Q: The target is a DUF2931 family protein from Bacteroidota.

Target sequence: MTRLFLLIILFIGQTSFGQSDTSFGKPIFWYRVSDPWAMFMGAEGPPFILYDNGKVLFWKGGGYNVTHLDESEKQELIDELNLRDTLFQKSRFYNATNPDPDGEIMATDNPSYSVFVRLDTMVRVSVYGYISSRDYRKRFPSQVLKIHDFVLNFDADRYTKWIPDKIEVMLSDYSHSPDTPIQWPTDWPNLNSPDTRKQEGYVTSIFLDKKHFSQLTKLIKKRREKQAFEINGKKYFIGYRFPIPGLY

Starting binder: RRSPLFRIIIRDGEFYVEVRGRRFLLRPGETIVLIAANGYVYMVAVDPFENLHIRRFRAEDAPYIRRLL

Predicted starting complex, target first:
Amino acid sequence: MTRLFLLIILFIGQTSFGQSDTSFGKPIFWYRVSDPWAMFMGAEGPPFILYDNGKVLFWKGGGYNVTHLDESEKQELIDELNLRDTLFQKSRFYNATNPDPDGEIMATDNPSYSVFVRLDTMVRVSVYGYISSRDYRKRFPSQVLKIHDFVLNFDADRYTKWIPDKIEVMLSDYSHSPDTPIQWPTDWPNLNSPDTRKQEGYVTSIFLDKKHFSQLTKLIKKRREKQAFEINGKKYFIGYRFPIPGLY
Amino acid sequence: RRSPLFRIIIRDGEFYVEVRGRRFLLRPGETIVLIAANGYVYMVAVDPFENLHIRRFRAEDAPYIRRLL
């Protein structure tokens, strides 16, 4: 069993970013809109997630908020959004940029709008193309338009602010920055920290405890356009994203 | 200047890029770079939240590159 024990340790080490908050349960419905102009892909996160235990994580007021639906409220939401509709019985892609639904992509640098449903099986319905375009909008499934409007208008009577235990700080090379850089705090994780991700095909990421988030945002706000952050003697742009329980 | 000639396909919940009759699987966190005949470079990627990106390639996209086509 010694070799199996070593393999288990290695996999546990790769998945231990500290985002094992089981109080949320498992996601059963979430909505995602990509930003075609973002420097760091996925930095904006999904604006709405419903969990199987009735937890809801939603974006409002420049941050994530948590509320709770009881079982009746949860079922009413599933029914109102028609999450058991035939549209969600298999994964689908809609190319809104082309009148032919099976045709080639006709434009780049457009958003993707993705609805994820995991009630019986996991399915994804994605639409590529600006929802604000009159011609493209006609090619959106009506349920996707309804969910888009629902998420944009969602509000809760009671909710609390939420930040994940760890913030993913993404690094991009800025070695040519001319200005004196902002110094990375010496008591924060850095490029040599064991949890820092340096994986082929991924941007380098430092995982920062949420207690430092307020200071992180202040440093980002004071950064001038030509000013880098200096981390372990090298200059970077930085951005951040919030690891979402059960999704990332 | 036209987009590169490709399609997006979903099979069993996974994205594929179809280029010149061939299909290339695109998993979350993976990027495929397409070089068009006109010299324009495009990327097709699925982000860690499993959403699709199709955009002109930029210098900041270099860390995401897994495959060139």

All structures and binding effects discussed here are computed, not measured.

Where does the binder's N51D variant land relative to the starting design?

A: Far below it, in the predictions. N51, on binder strand 6, hydrogen-bonds to target S114 and the backbone of R32 and S112. With aspartate, no reliable complex emerges. Losing the amide donor and placing a charge in this sheltered spot may both be costly.

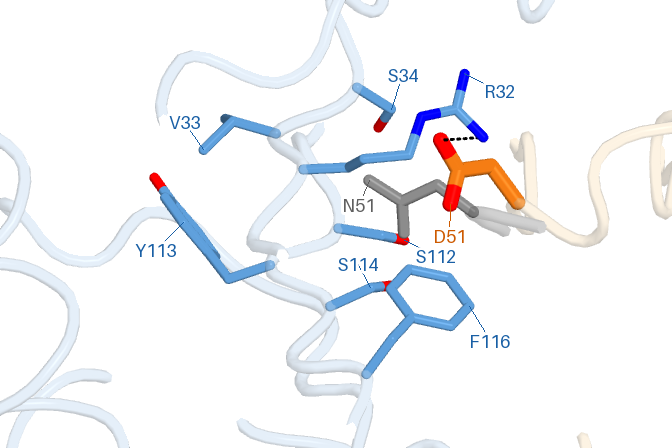
N51D near target R32, S112 and S114, with the old side chain gray, the new one orange and target residues blue. Dashes in these pictures mark polar contacts in a single prediction; only those that persist from model to model count as bonds in the text.

Q: Briefly: R55M, E60M and R66H together, and binding?

A: They greatly impair predicted binding. Binder R55 hydrogen-bonds to the target backbone at P36 and A38, while E60 touches target M39 and R66 target G201. The variant has no dependable pose. Methionine cannot supply arginine's hydrogen bonds, but no replacement is isolated.

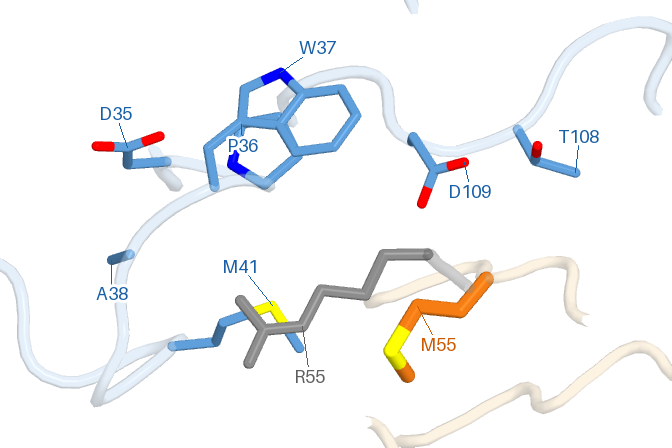
R55M beside target P36, A38 and D109.

Q: Predict the consequence of L5V, F6W and L52Q for target engagement.

A: Probably much weaker engagement. The binder's L5 and F6 rest on target E104 and I105, and its L52 lies against target F93. The variant's placement is uncertain. Polar glutamine may suit that aromatic surface poorly, though the other replacements could be responsible.

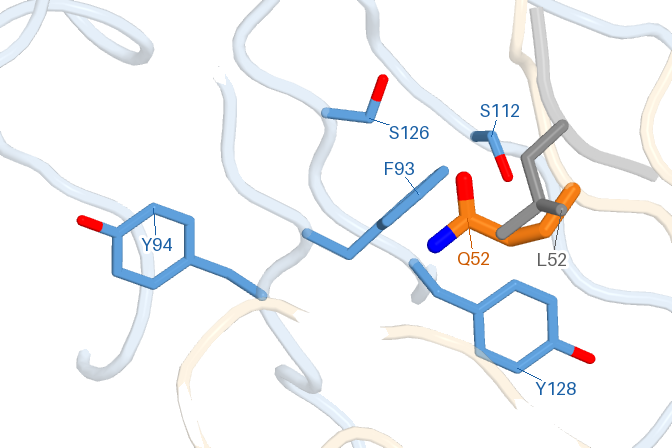
L52Q near target F93, S112 and Y128.

Q: Where does the variant with G29W, A45M and I54V land?

A: Far below the parent sequence, as modelled. Binder W29 packs against target Y202, which glycine only grazed, and M45 keeps alanine's contact with target M41. However, V54 no longer reaches target I105, and binder N51 loses its bond to target S112. The added bulk apparently brings no rescue.

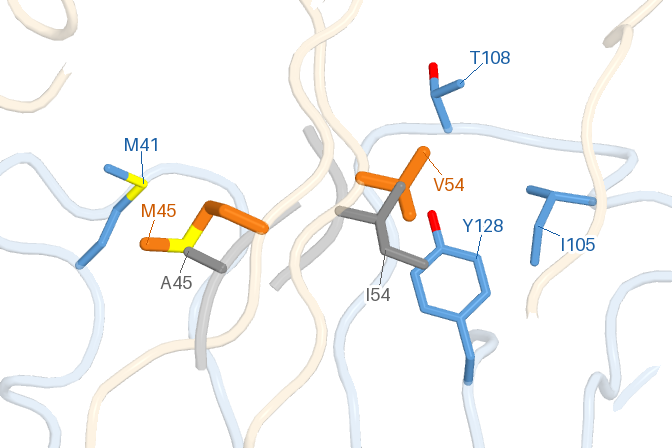
I54V and A45M with target M41, I105, T108 and Y128.

Q: Briefly: F6W, E50K and H53L, and binding?

A: Predicted binding suffers badly. In the parent sequence, F6 meets target I105, E50 sits by target F116 and R124, and H53 covers target S34 and M41. No trustworthy pose remains. Lysine near R124 could be repelled, but its share is unknown.

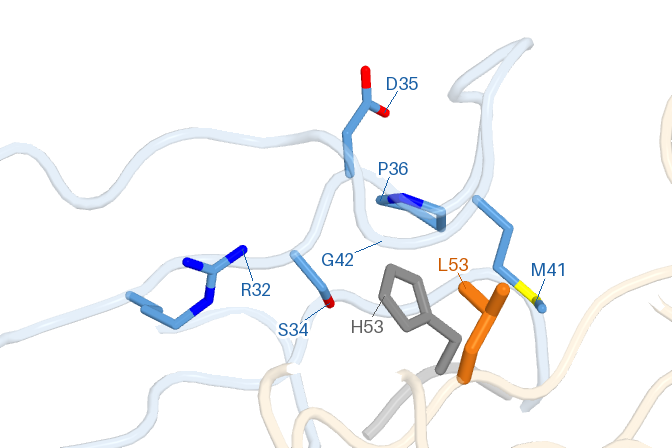
H53L near target S34, P36 and M41.

Q: Predict the consequence of I54V alone.

A: Probably weaker engagement. Binder V54 keeps its backbone bonds to target D109 and Y128 and its packing on T108 and Y128, but loses I105. The salt bridge from binder D47 to target R32 also goes. Isoleucine's extra methyl group seems to fill useful space.

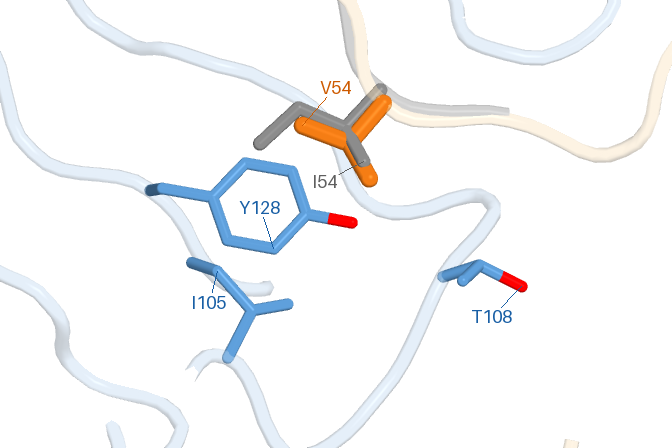
I54V among target I105, T108 and Y128.

Q: Where does R58Q land relative to the parent sequence?

A: Far below it, by prediction. Binder R58, on strand 6, forms a salt bridge with target D109, lies against W37 and bonds to the backbone of P36. Glutamine yields no convincing complex, plausibly because it is shorter and uncharged.

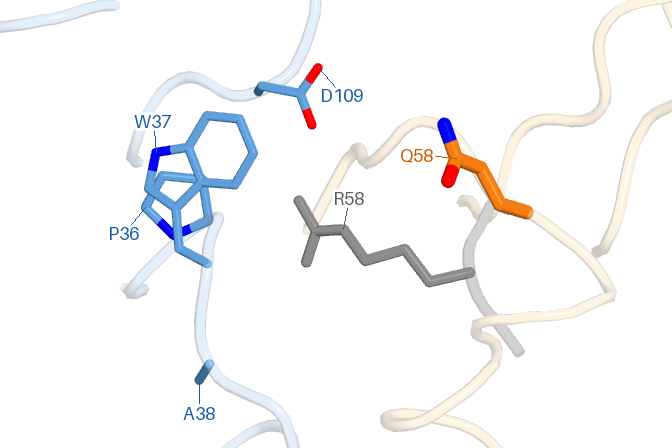
R58Q, overlaid on the earlier design's pose, near target P36, W37 and D109.

Q: Briefly: F49L, E50M and N51L, and binding?

A: They impair it, the predictions say. Binder L49 gives up phenylalanine's contacts with target G45 and P46, while M50 packs against target F116 and R124. Binder L51 touches target R32 and S34 but loses asparagine's hydrogen bonds and its contact with S112 and S114. Any of these could contribute.

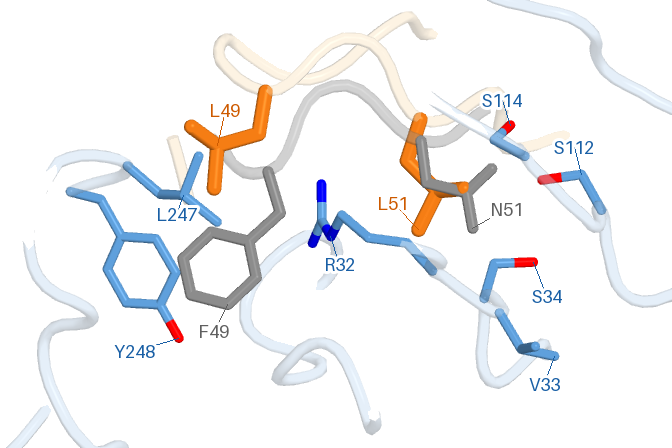
F49L and N51L near target R32, S34, S112 and Y248.

Q: Predict the consequence of H53L alone.

A: Probably much weaker engagement. Leucine keeps target M41 but trades S34 for P36. Elsewhere, backbone bonds from binder G13 to target R124 and from binder I54 to target Y128 disappear, although the binder's N-terminal loop gains contacts. Histidine's flat, polar ring may seat strand 6 better.

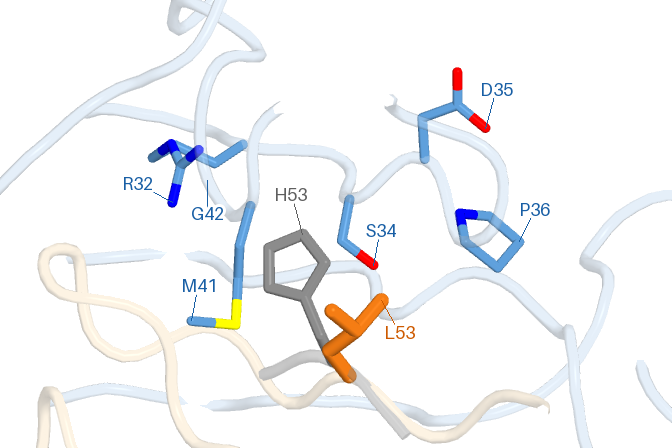
H53L beside target S34, P36 and M41.

Q: Where does the variant with P4A, L5I and F15Y land?

A: On par with the parent sequence, as computed. Binder position 4 has no stable contact either way, and I5 only grazes target E104. On strand 2, binder Y15 keeps the packing on target F93 and R124 and adds a hydrogen bond to S126. Losses elsewhere, including the salt bridge to target R32, may offset it.

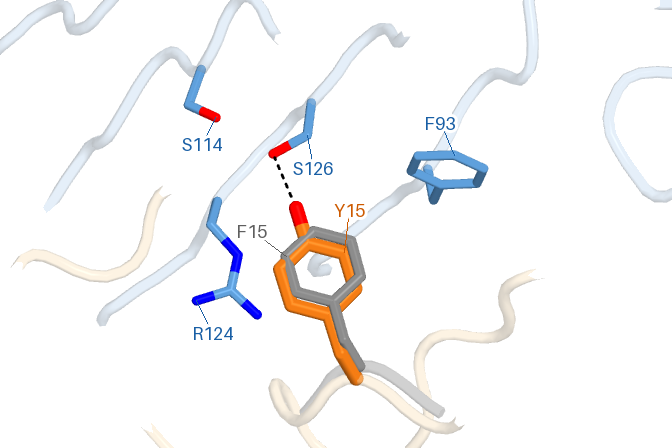
F15Y with target F93, R124 and S126.

Q: Briefly: N51M and binding?

A: It greatly improves predicted binding, and this variant becomes the parent sequence. Methionine gives up asparagine's hydrogen bonds but packs along target R32, V33, S112, S114 and F116. The gain comes even though binder D47 loses its salt bridge. A long, flexible, uncharged side chain seems to fill this pocket, reaching V33 and F116 as the branched leucine did not.

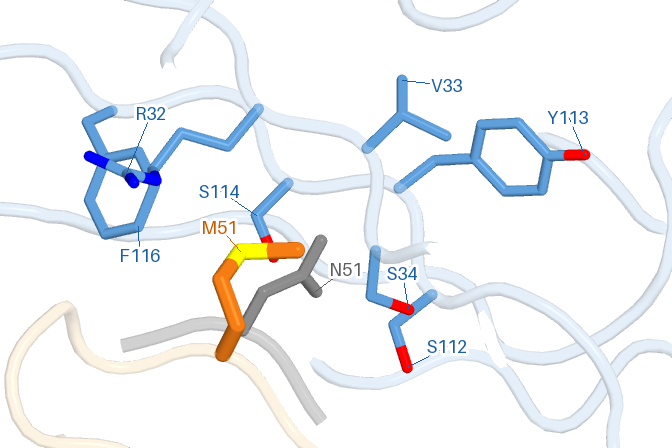
N51M among target R32, V33, S112, S114 and F116.

Q: Predict the consequence of F15M, M51P and L68I.

A: Probably much weaker engagement. The parent sequence has F15 against target F93 and R124, M51 in its pocket and L68 against target I9. The variant cannot be placed with confidence. Proline would lose methionine's reach and could distort the strand, though it is not tested alone.

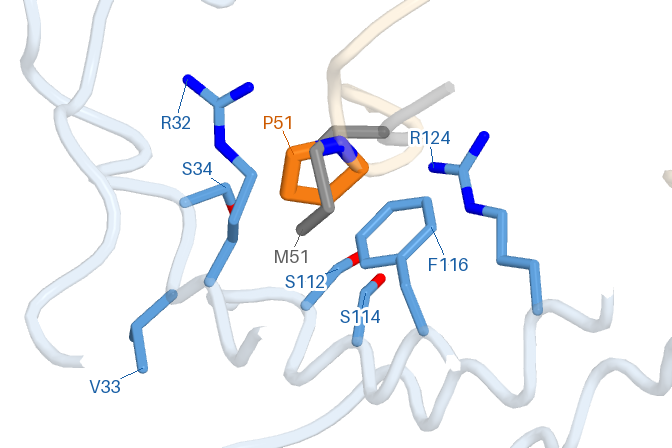
M51P near target R32, V33, S114 and F116.

Q: Where does L5R land?

A: Level with the parent sequence in the predictions, so it is not kept. Binder L5 now only brushes target E104, whereas arginine forms a salt bridge with it. A charge pair on a loop may gain little over contact with water, and binder S3 loses its bond to target I105.

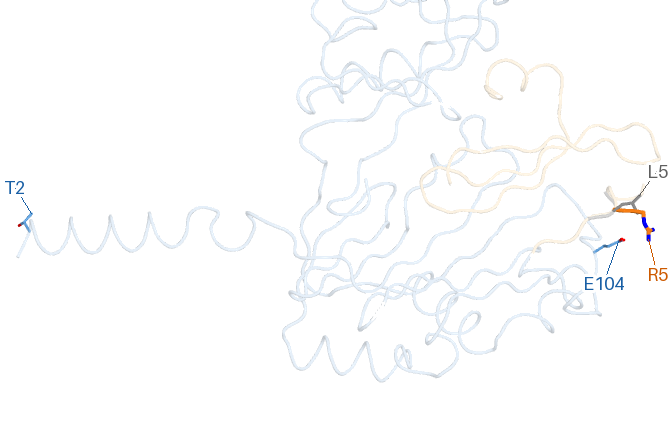
L5R with target E104 and T2.

Q: Briefly: F6H, R7K and L68F, and binding?

A: They sharply impair modelled binding, and the pose shifts. Binder H6 loses phenylalanine's packing and backbone pairing with target I105. Binder K7 lacks arginine's bond to the backbone of target D102, and F68 leaves target I9. Binder strand 1 also loses contacts with target S91 and F93. The causes cannot be separated here.

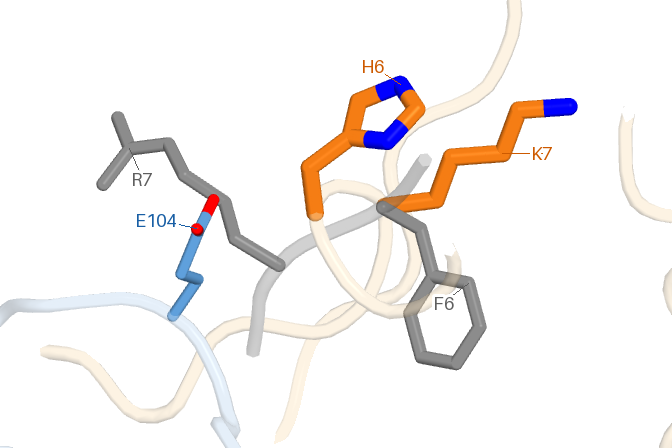
R7K and F6H near target E104, with the old binder overlaid on the new pose.

Q: Predict the consequence of R7V.

A: Probably much weaker engagement. Binder R7, on strand 1, hydrogen-bonds to the backbone of target D102, and valine leaves no reliable pose. Since lysine also missed that bond, arginine's reach and guanidinium group may matter beyond its charge.

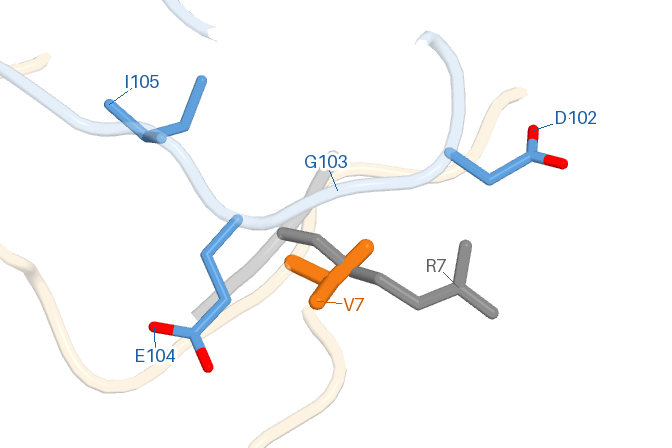
R7V beside target D102, G103, E104 and I105.

Q: Where does L68F alone land?

A: Far below the parent sequence, as predicted. Near the binder's C-terminus, leucine touches target I9, while phenylalanine finds no lasting partner. Binder P63 and Y64 lose contacts with target V203 and M41, although binder R66 gains a salt bridge to target E200. The tail may rearrange, but these contacts hardly explain so large a drop.

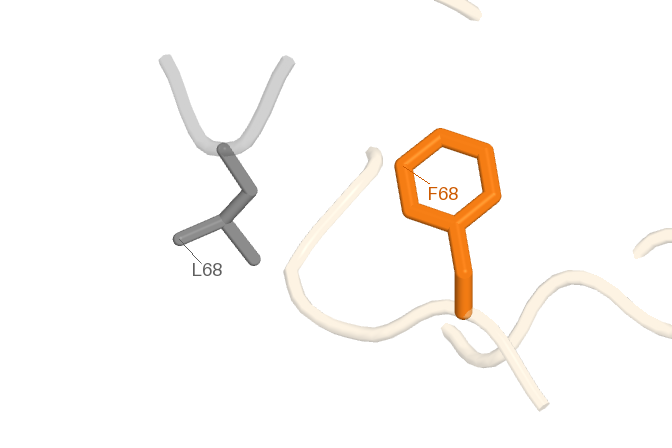
L68F, with the old binder overlaid on the new pose and no target residue near enough to draw.

Q: Briefly: I8V, I10M and Y64P, and binding?

A: They improve predicted binding, and all are carried forward. On binder strand 1, V8 still packs against target F93 and I105, and M10 against S91, R92 and F93. Binder P64 gives up tyrosine's contacts with target M41 and V203. Elsewhere, binder R7, E50 and R55 gain packing on target E104, R124 and M41, respectively. A subtle reseating may help, but no single replacement can be credited.

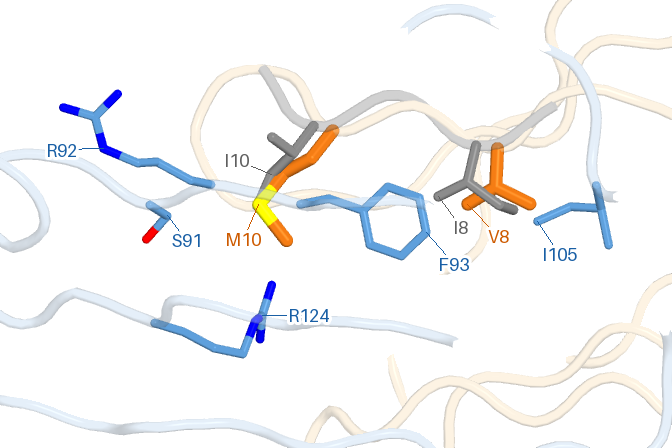
I10M and I8V against target S91, R92, F93 and I105.

Q: Which design comes out best overall?

A: The one carrying I8V, I10M, N51M and Y64P. It is predicted to bind far better than the start, with a confidently modelled interface.

Final binder: RRSPLFRVIMRDGEFYVEVRGRRFLLRPGETIVLIAANGYVYMVAVDPFEMLHIRRFRAEDAPPIRRLL

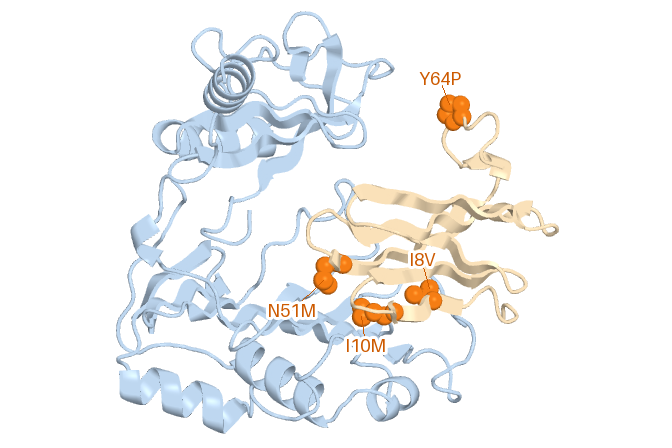
The final complex, with the target pale blue, the binder pale orange and the side chains that differ from the start as orange spheres.

Q: What does this target want from a binder?

A: The predictions favor an interface centred on binder strand 6. Position 51 does best with methionine, filling the pocket around target V33, S114 and F116. Isoleucine at 54 reaches target I105, and histidine at 53 is preferred to leucine beside target M41. Backbone bonds from binder 54 and 56 to target D109 hold the strand in place.

Arginine is favored at binder 7, by target D102, and at 58, which pairs with target D109 in the starting design. Binder R55 bonds to the target loop around P36, and nonpolar residues at binder 6, 8, 10, 15 and 52 cover target F93 and I105, though none of these is tested alone.

The predictions argue against aspartate at 51, shortening I54, R7 or R58, and phenylalanine at 68. Extra polar contacts from binder 5 or 15 bring no evident gain in the variants tried.